# Side-chain swaps in a nanobody against a carrier domain-containing protein

The target was a carrier domain-containing protein from the Rhizobium/Agrobacterium group.

Target sequence: MRPAEREVVFSKRALAATITGIDSDDGADDMIVGLSLGEAILFVAEEAGIGASNAHVSYGESRTLSYTDCLSVYRDFGLSLKADAKS

Starting nanobody, numbered sequentially along the chain: QVQLQESGGGLVQPGGSLRLSCAASGFTFKFLLESWVRQAPGEGREWVSSILGKGGYTFYAKSVKGRFTIARDNVKNTLYLLMDSLKSDDTAVYYCAKLGRSGGRLRISWGQGTQVTVSS

All structures and outcomes here were computed, so each verdict reflects a predicted interface and not a measured affinity.

## R101D

The swap R101D, in CDR3, was predicted to strengthen binding. The starting nanobody could not be placed reliably on the target, whereas this design took up a defined pose, with D101 just grazing target G51. So slight a contact did not explain the gain, although reversing the charge may have influenced the loop's shape. This design became the parent sequence, the base for further swaps.

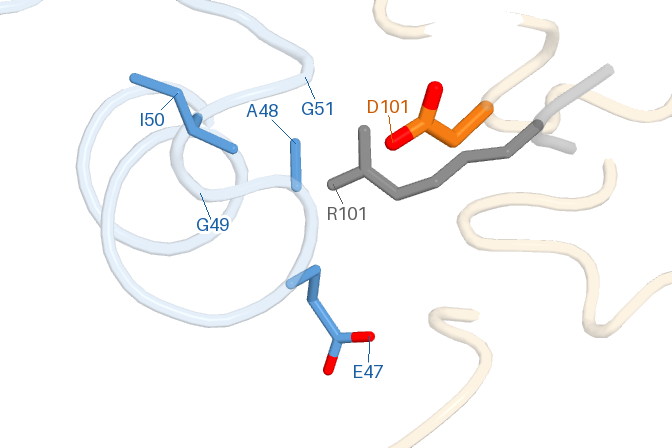
R101D beside target residues E47 to G51, with the old side chain gray, the new one orange and the target's residues blue. Here and below, any dashes link polar atoms that lie close in one sampled model; only those that persist from model to model count as bonds in the text.

## Y57E/R105N

The pair Y57E/R105N was computed to be unfavorable. In the parent sequence, Y57 of CDR2 rested against target A85 and K86, and R105 of CDR3 formed a salt bridge with target D23. The new design had no reliable pose. Losing either the aromatic packing or the charge pair could have been responsible, and neither swap was kept.

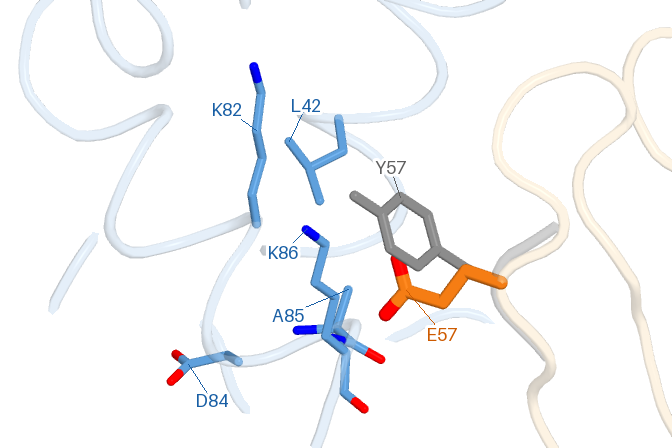
Y57E laid onto the parent sequence's pose, near target L42, A85 and K86.

## L33E

The predicted effect of L33E was strongly negative. L33, in CDR1, had nestled against target I32 and F43, and with glutamate there the model found no convincing arrangement. A carboxylate is costly to bury between nonpolar side chains, which probably accounted for the result. Leucine stayed.

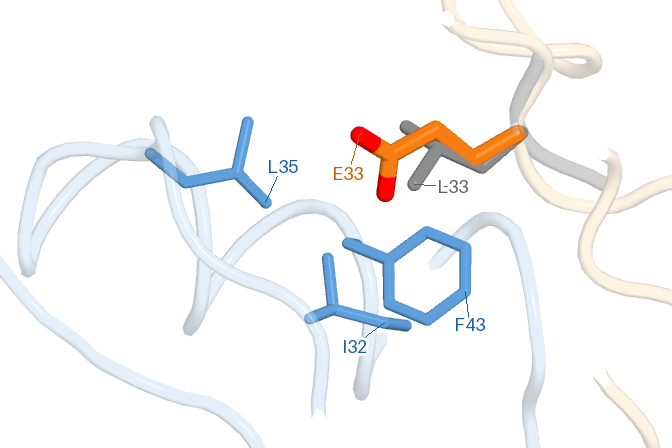
L33E superimposed on the parent sequence's pose, with target I32, L35 and F43.

## K54Y/F59N

Together, the CDR2 swaps K54Y/F59N were predicted to weaken binding. K54 had lain against target E47, hydrogen bonding to it through its own backbone and also bonding to the backbone of target E46. F59 had covered target L35 and E39. The design lacked a dependable pose and was set aside. Removing a positive charge near glutamates and removing a packing ring were both plausible causes.

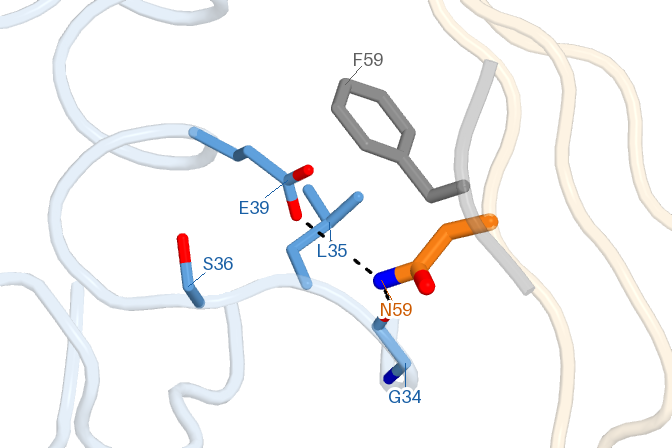
F59N with target G34, L35, S36 and E39.

## G53A/G55E

The design carrying G53A/G55E was computed to be unfavorable. Both CDR2 glycines had faced target E47, G53 brushing it and G55 offering a backbone hydrogen bond. No clear pose survived the swaps, and they were dropped. E55 may have repelled the target glutamate, or the loop may have needed glycine's flexibility at position 53.

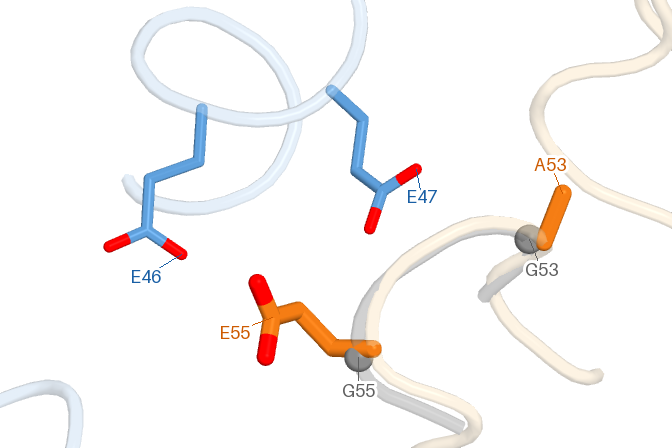
G53A/G55E next to target E46 and E47.

## L52V

L52V was predicted to be harmful. This CDR2 leucine had packed against target F43 and E47, and the valine design could not be positioned with confidence. Valine is also nonpolar, but it is shorter and branches closer to the backbone, so it may have fallen short of the target helix. L52 was retained.

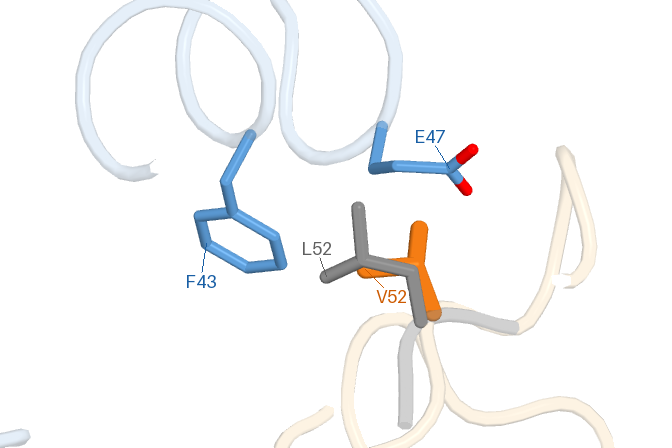
L52V with target F43 and E47.

## G55S

G55S was predicted to strengthen binding greatly. Serine kept the backbone hydrogen bond to target E47 and added a bond from its hydroxyl to the same residue. Elsewhere, binder K54 gained a hydrogen bond to the E47 backbone, and binder R105 settled against target N54. A small hydrogen-bond donor appeared well matched to this acidic spot, and the design became the parent sequence.

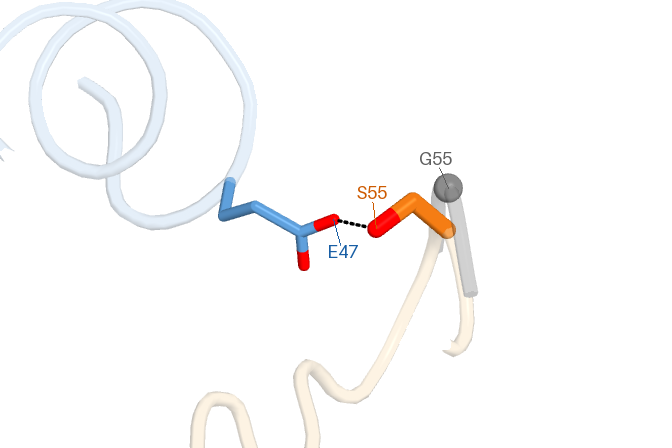
G55S beside target E47.

## R105H/L106Q

The CDR3 swaps R105H/L106Q had a strongly negative predicted effect. R105 had paired with target D23 and leaned on N54. L106 had packed against target I22, G51 and A52, while its backbone bonded to those of D23 and G51. The design had no trustworthy pose and was discarded. It probably gave up both a salt bridge and a nonpolar anchor, but their costs could not be separated.

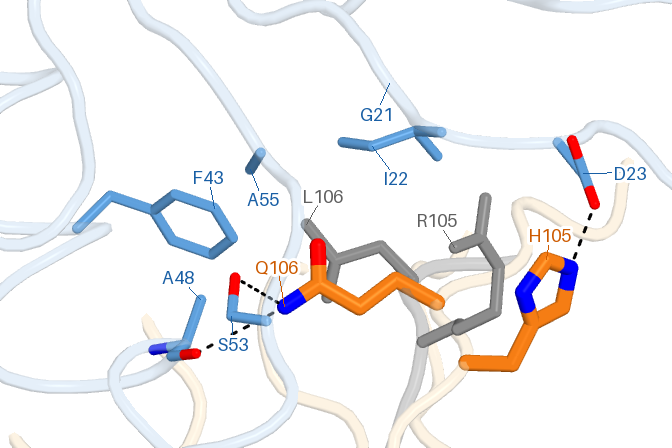
R105H/L106Q among target residues including I22, D23, F43 and A48.

## R105E

On its own, R105E was computed to be highly unfavorable. Arginine had contacted target D23 and N54, whereas the glutamate design found no settled pose. Replacing the salt bridge to D23 with a meeting of like charges was the likely cause, and the parent sequence kept R105.

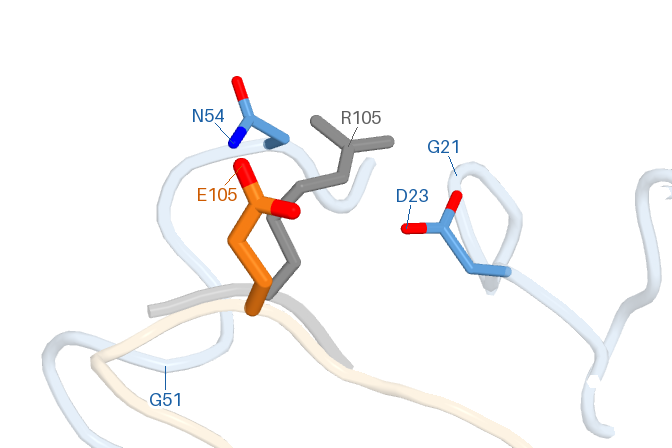
R105E laid onto the parent sequence's pose, with target G21, D23, G51 and N54.

## S55I

S55I was predicted to weaken binding. Isoleucine preserved the backbone hydrogen bond to target E47 but could not supply the side-chain bond. This supported the inference that serine's advantage came from its hydroxyl, and not merely from filling the space that glycine left. S55 remained.

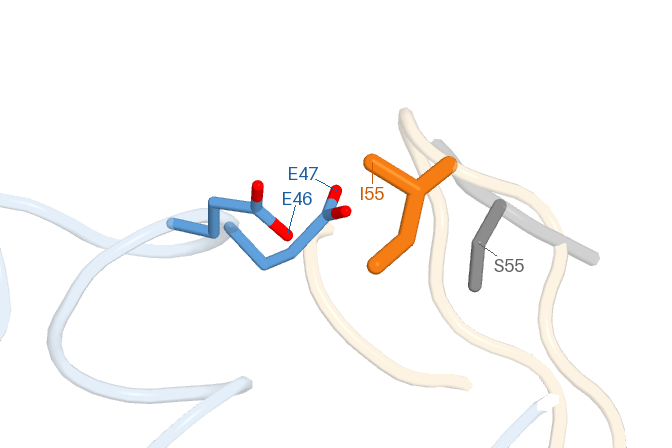
S55I near target E46 and E47.

## F59Y

F59Y was predicted to be harmless, with no clear benefit. Tyrosine lay against target L35 and E39 as phenylalanine had, suggesting that the ring mattered more than the added hydroxyl. Binder Y57 lost its packing against target A85, while binder R107 traded a hydrogen bond to the backbone of target S24 for contact with D25. The parent sequence was unchanged.

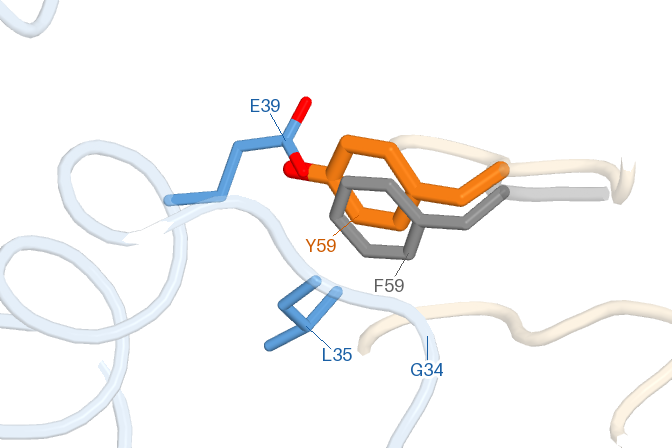
F59Y with target G34, L35 and E39.

## I108Y

The predicted effect of I108Y, in CDR3, was negative. Isoleucine had packed against the target strand residues I22, S24 and D30. Tyrosine reached target I32 in place of S24 and kept the backbone pairing with D23 and D25. Binder L106 gained contact with target A48, but binder R105 slipped off target N54. The larger ring may have shifted the loop, though the contacts gave no clear explanation. Isoleucine stayed.

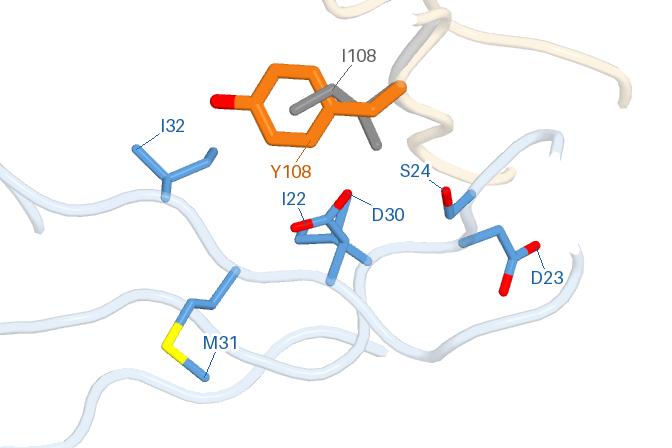
I108Y among target residues including I22, S24, D30 and I32.

## L32D

L32D was predicted to be very harmful. L32, in CDR1, had sat against target F43 and A48, and the aspartate design could not be placed reliably. As at neighboring position 33, an acid seemed poorly suited to a nonpolar patch that offered nothing to replace the water around its charge. The swap was not kept.

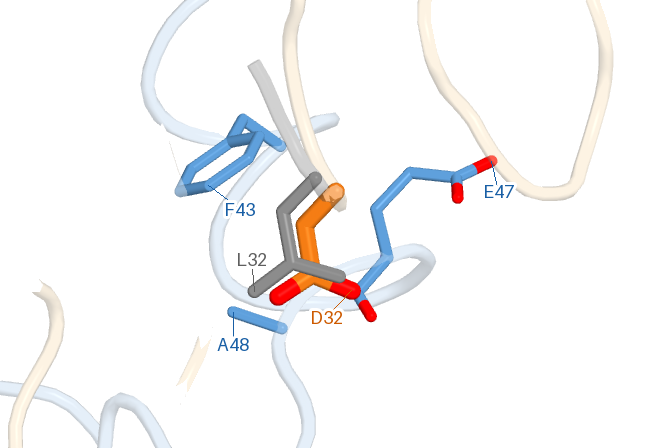
L32D facing target F43, E47 and A48.

## L99V/G100Y

The CDR3 pair L99V/G100Y was computed to be highly favorable. L99 had contacted target I22, I32 and F43, whereas V99 kept only I32. Y100 just brushed target D25, where glycine had made no lasting contact. Binder L106 now reached target F43 and A48, and binder Y57 reached target L42. In exchange, binder L52 left F43, and binder R107 and I108 lost their contacts with target S24.

The smaller valine may have made room for L106, or tyrosine may have stiffened the loop. Neither swap was tested alone, so neither could take the credit. Both entered the parent sequence.

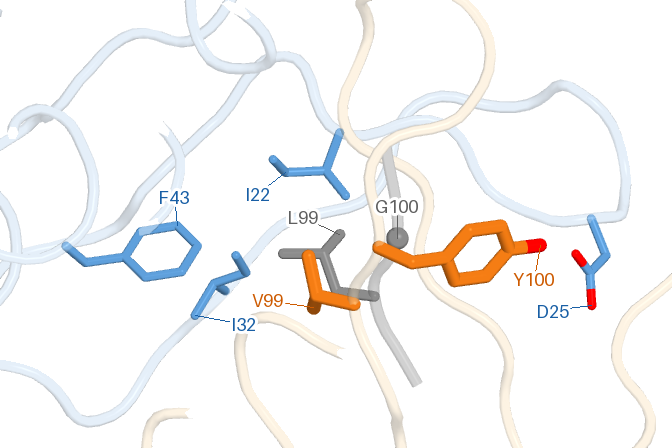
L99V/G100Y with target I22, D25, I32 and F43.

## Y57Q/Y100L

Y57Q/Y100L was predicted to weaken binding. Y57 had spread across target L42, A85 and K86, but glutamine made only a hydrogen bond to the A85 backbone. L100 lost the light touch on target D25, while binder I108 regained target S24. Reduced packing at position 57 was a plausible cause, although position 100 could have contributed. Both tyrosines were retained.

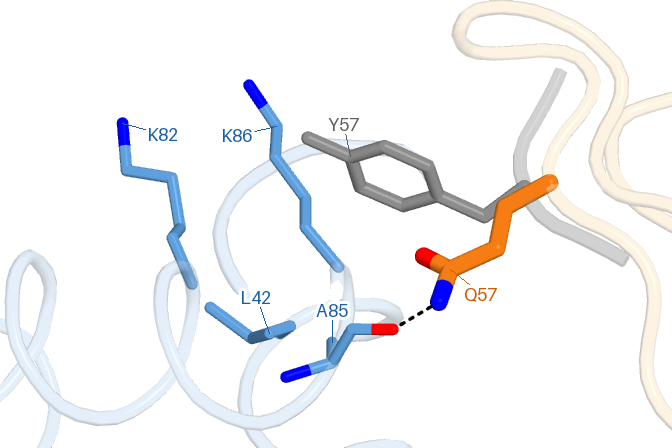
Y57Q near target L42, K82, A85 and K86.

## Y57I/V99Q

For Y57I/V99Q, the predicted effect was strongly negative. I57 still met target A85 and K86 but missed L42, and Q99 set a polar amide against target I32, where valine had been. Binder K54 lost its bond to the backbone of target E47, and binder R107 no longer packed against target D23 and D25. New contacts from binder L52 and I108 evidently did not compensate. Burying the amide may have added to the cost of losing the ring, and the design was dropped.

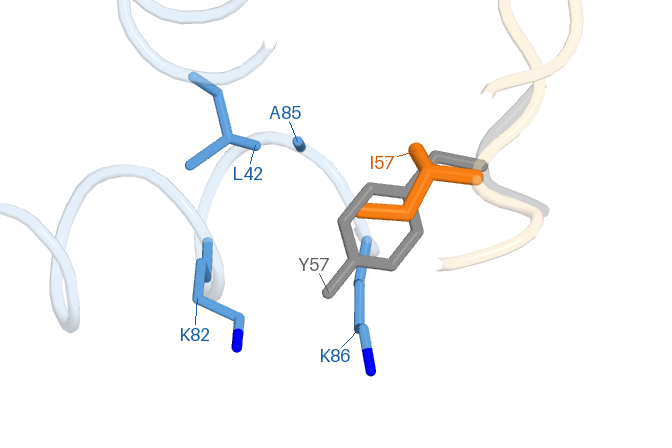
Y57I near target L42, K82, A85 and K86.

## G104T

G104T, in CDR3, was computed to be about neutral. Glycine had skimmed target I50, G51, S53 and N54, while threonine grazed only N54. Binder R105 gained packing against target G21 and D23 and a hydrogen bond to the G21 backbone, but binder L106 lost its backbone bond with target G51. These changes may have cancelled out, and G104 stayed.

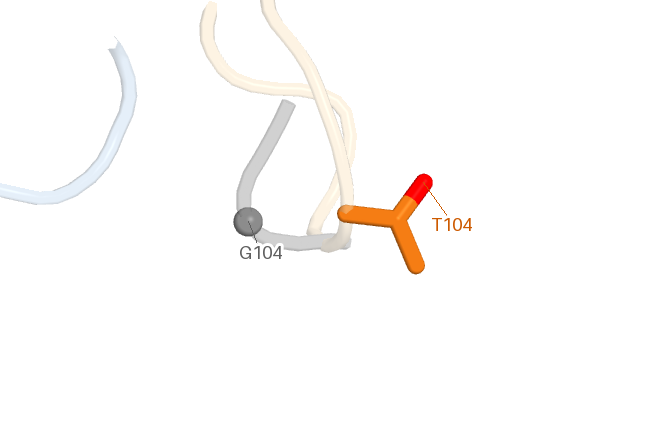
G104T, with no target residue close enough to be drawn.

## L32Y

L32Y was predicted to be harmful. Tyrosine kept leucine's contacts with target F43 and A48 and extended to E47, to which binder G53 gained a backbone hydrogen bond. However, binder K54 lost its bond to the E47 backbone, and binder Y57 and L106 lost target L42 and A48, respectively. The bulkier ring probably disturbed the surrounding fit, so the site seemed to suit a medium-sized nonpolar residue. L32 was kept.

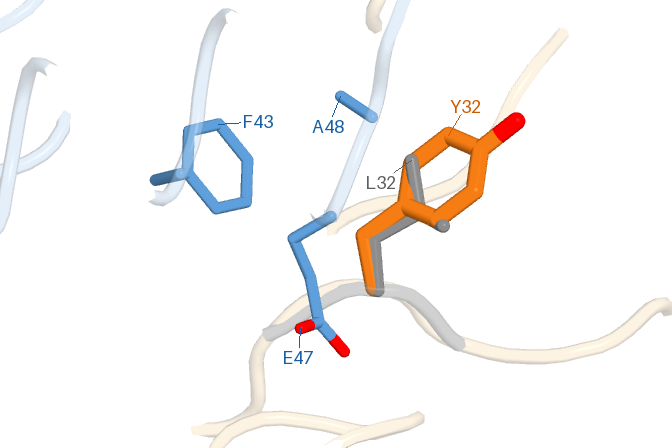
L32Y facing target F43, E47 and A48.

## G104S

G104S was predicted to leave binding essentially unchanged. In place of glycine's glancing contacts, serine made a backbone hydrogen bond to target N54. As with threonine, binder R105 gained contacts with target G21 and D23, while binder L106 lost its backbone bond with target G51. The exchange again appeared even, and the swap was not carried forward.

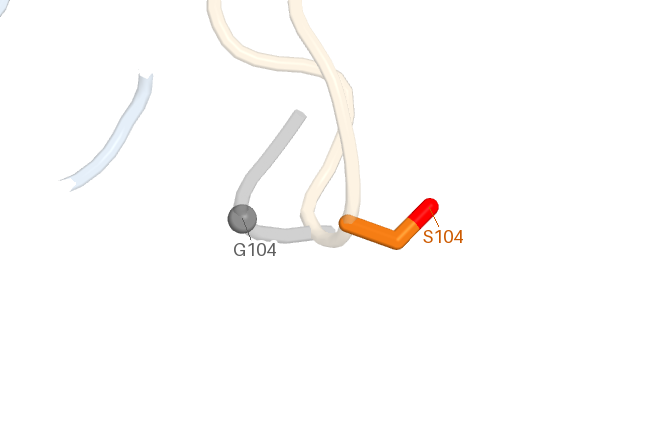
G104S, with no target residue near enough to be shown.

## The resulting nanobody

The best design overall carried G55S/L99V/G100Y/R101D. It had a confidently modelled interface and was predicted to bind far better than the starting nanobody.

Final sequence: QVQLQESGGGLVQPGGSLRLSCAASGFTFKFLLESWVRQAPGEGREWVSSILGKSGYTFYAKSVKGRFTIARDNVKNTLYLLMDSLKSDDTAVYYCAKVYDSGGRLRISWGQGTQVTVSS

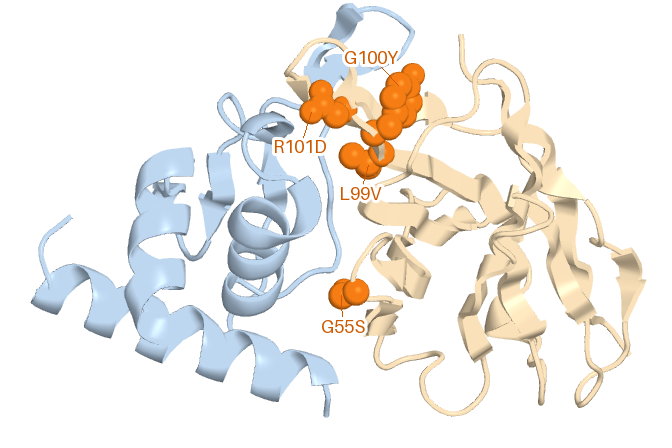
The whole final complex, with the target pale blue, the binder pale orange and the side chains that differ from the start as orange spheres.

## What the predictions favored

At the target's nonpolar patch of I22, I32, F43 and A48, the predictions favored aliphatic side chains: binder L32, L33, V99 and L106, with I108 alongside. Acids at 32 or 33 were strongly disfavored, and tyrosine at 32 or 108 was also unfavorable. V99 was supported as a pair with Y100.

The target's acidic residues were best met by hydrogen-bond donors and positive charges. Binder S55 and K54 engaged target E47, with leucine preferred to valine at nearby position 52. Binder R105 and R107 formed salt bridges with target D23 and D25, respectively, while the backbones of binder L106 and I108 paired with that of D23. Position 101, which scarcely met the target, was an exception in favoring aspartate over arginine.

Aromatic rings appeared to suit binder position 57, against target L42, A85 and K86, and position 59, against target L35 and E39, although these rings were removed only in paired swaps. Binder W47, S109 and W110 also contacted the target but were never varied. Position 59 tolerated tyrosine, and position 104 tolerated serine or threonine. Overall, the predictions favored keeping the nonpolar contacts snug, placing a small hydroxyl side chain at 55, and avoiding negative charge at 32, 33 and 105.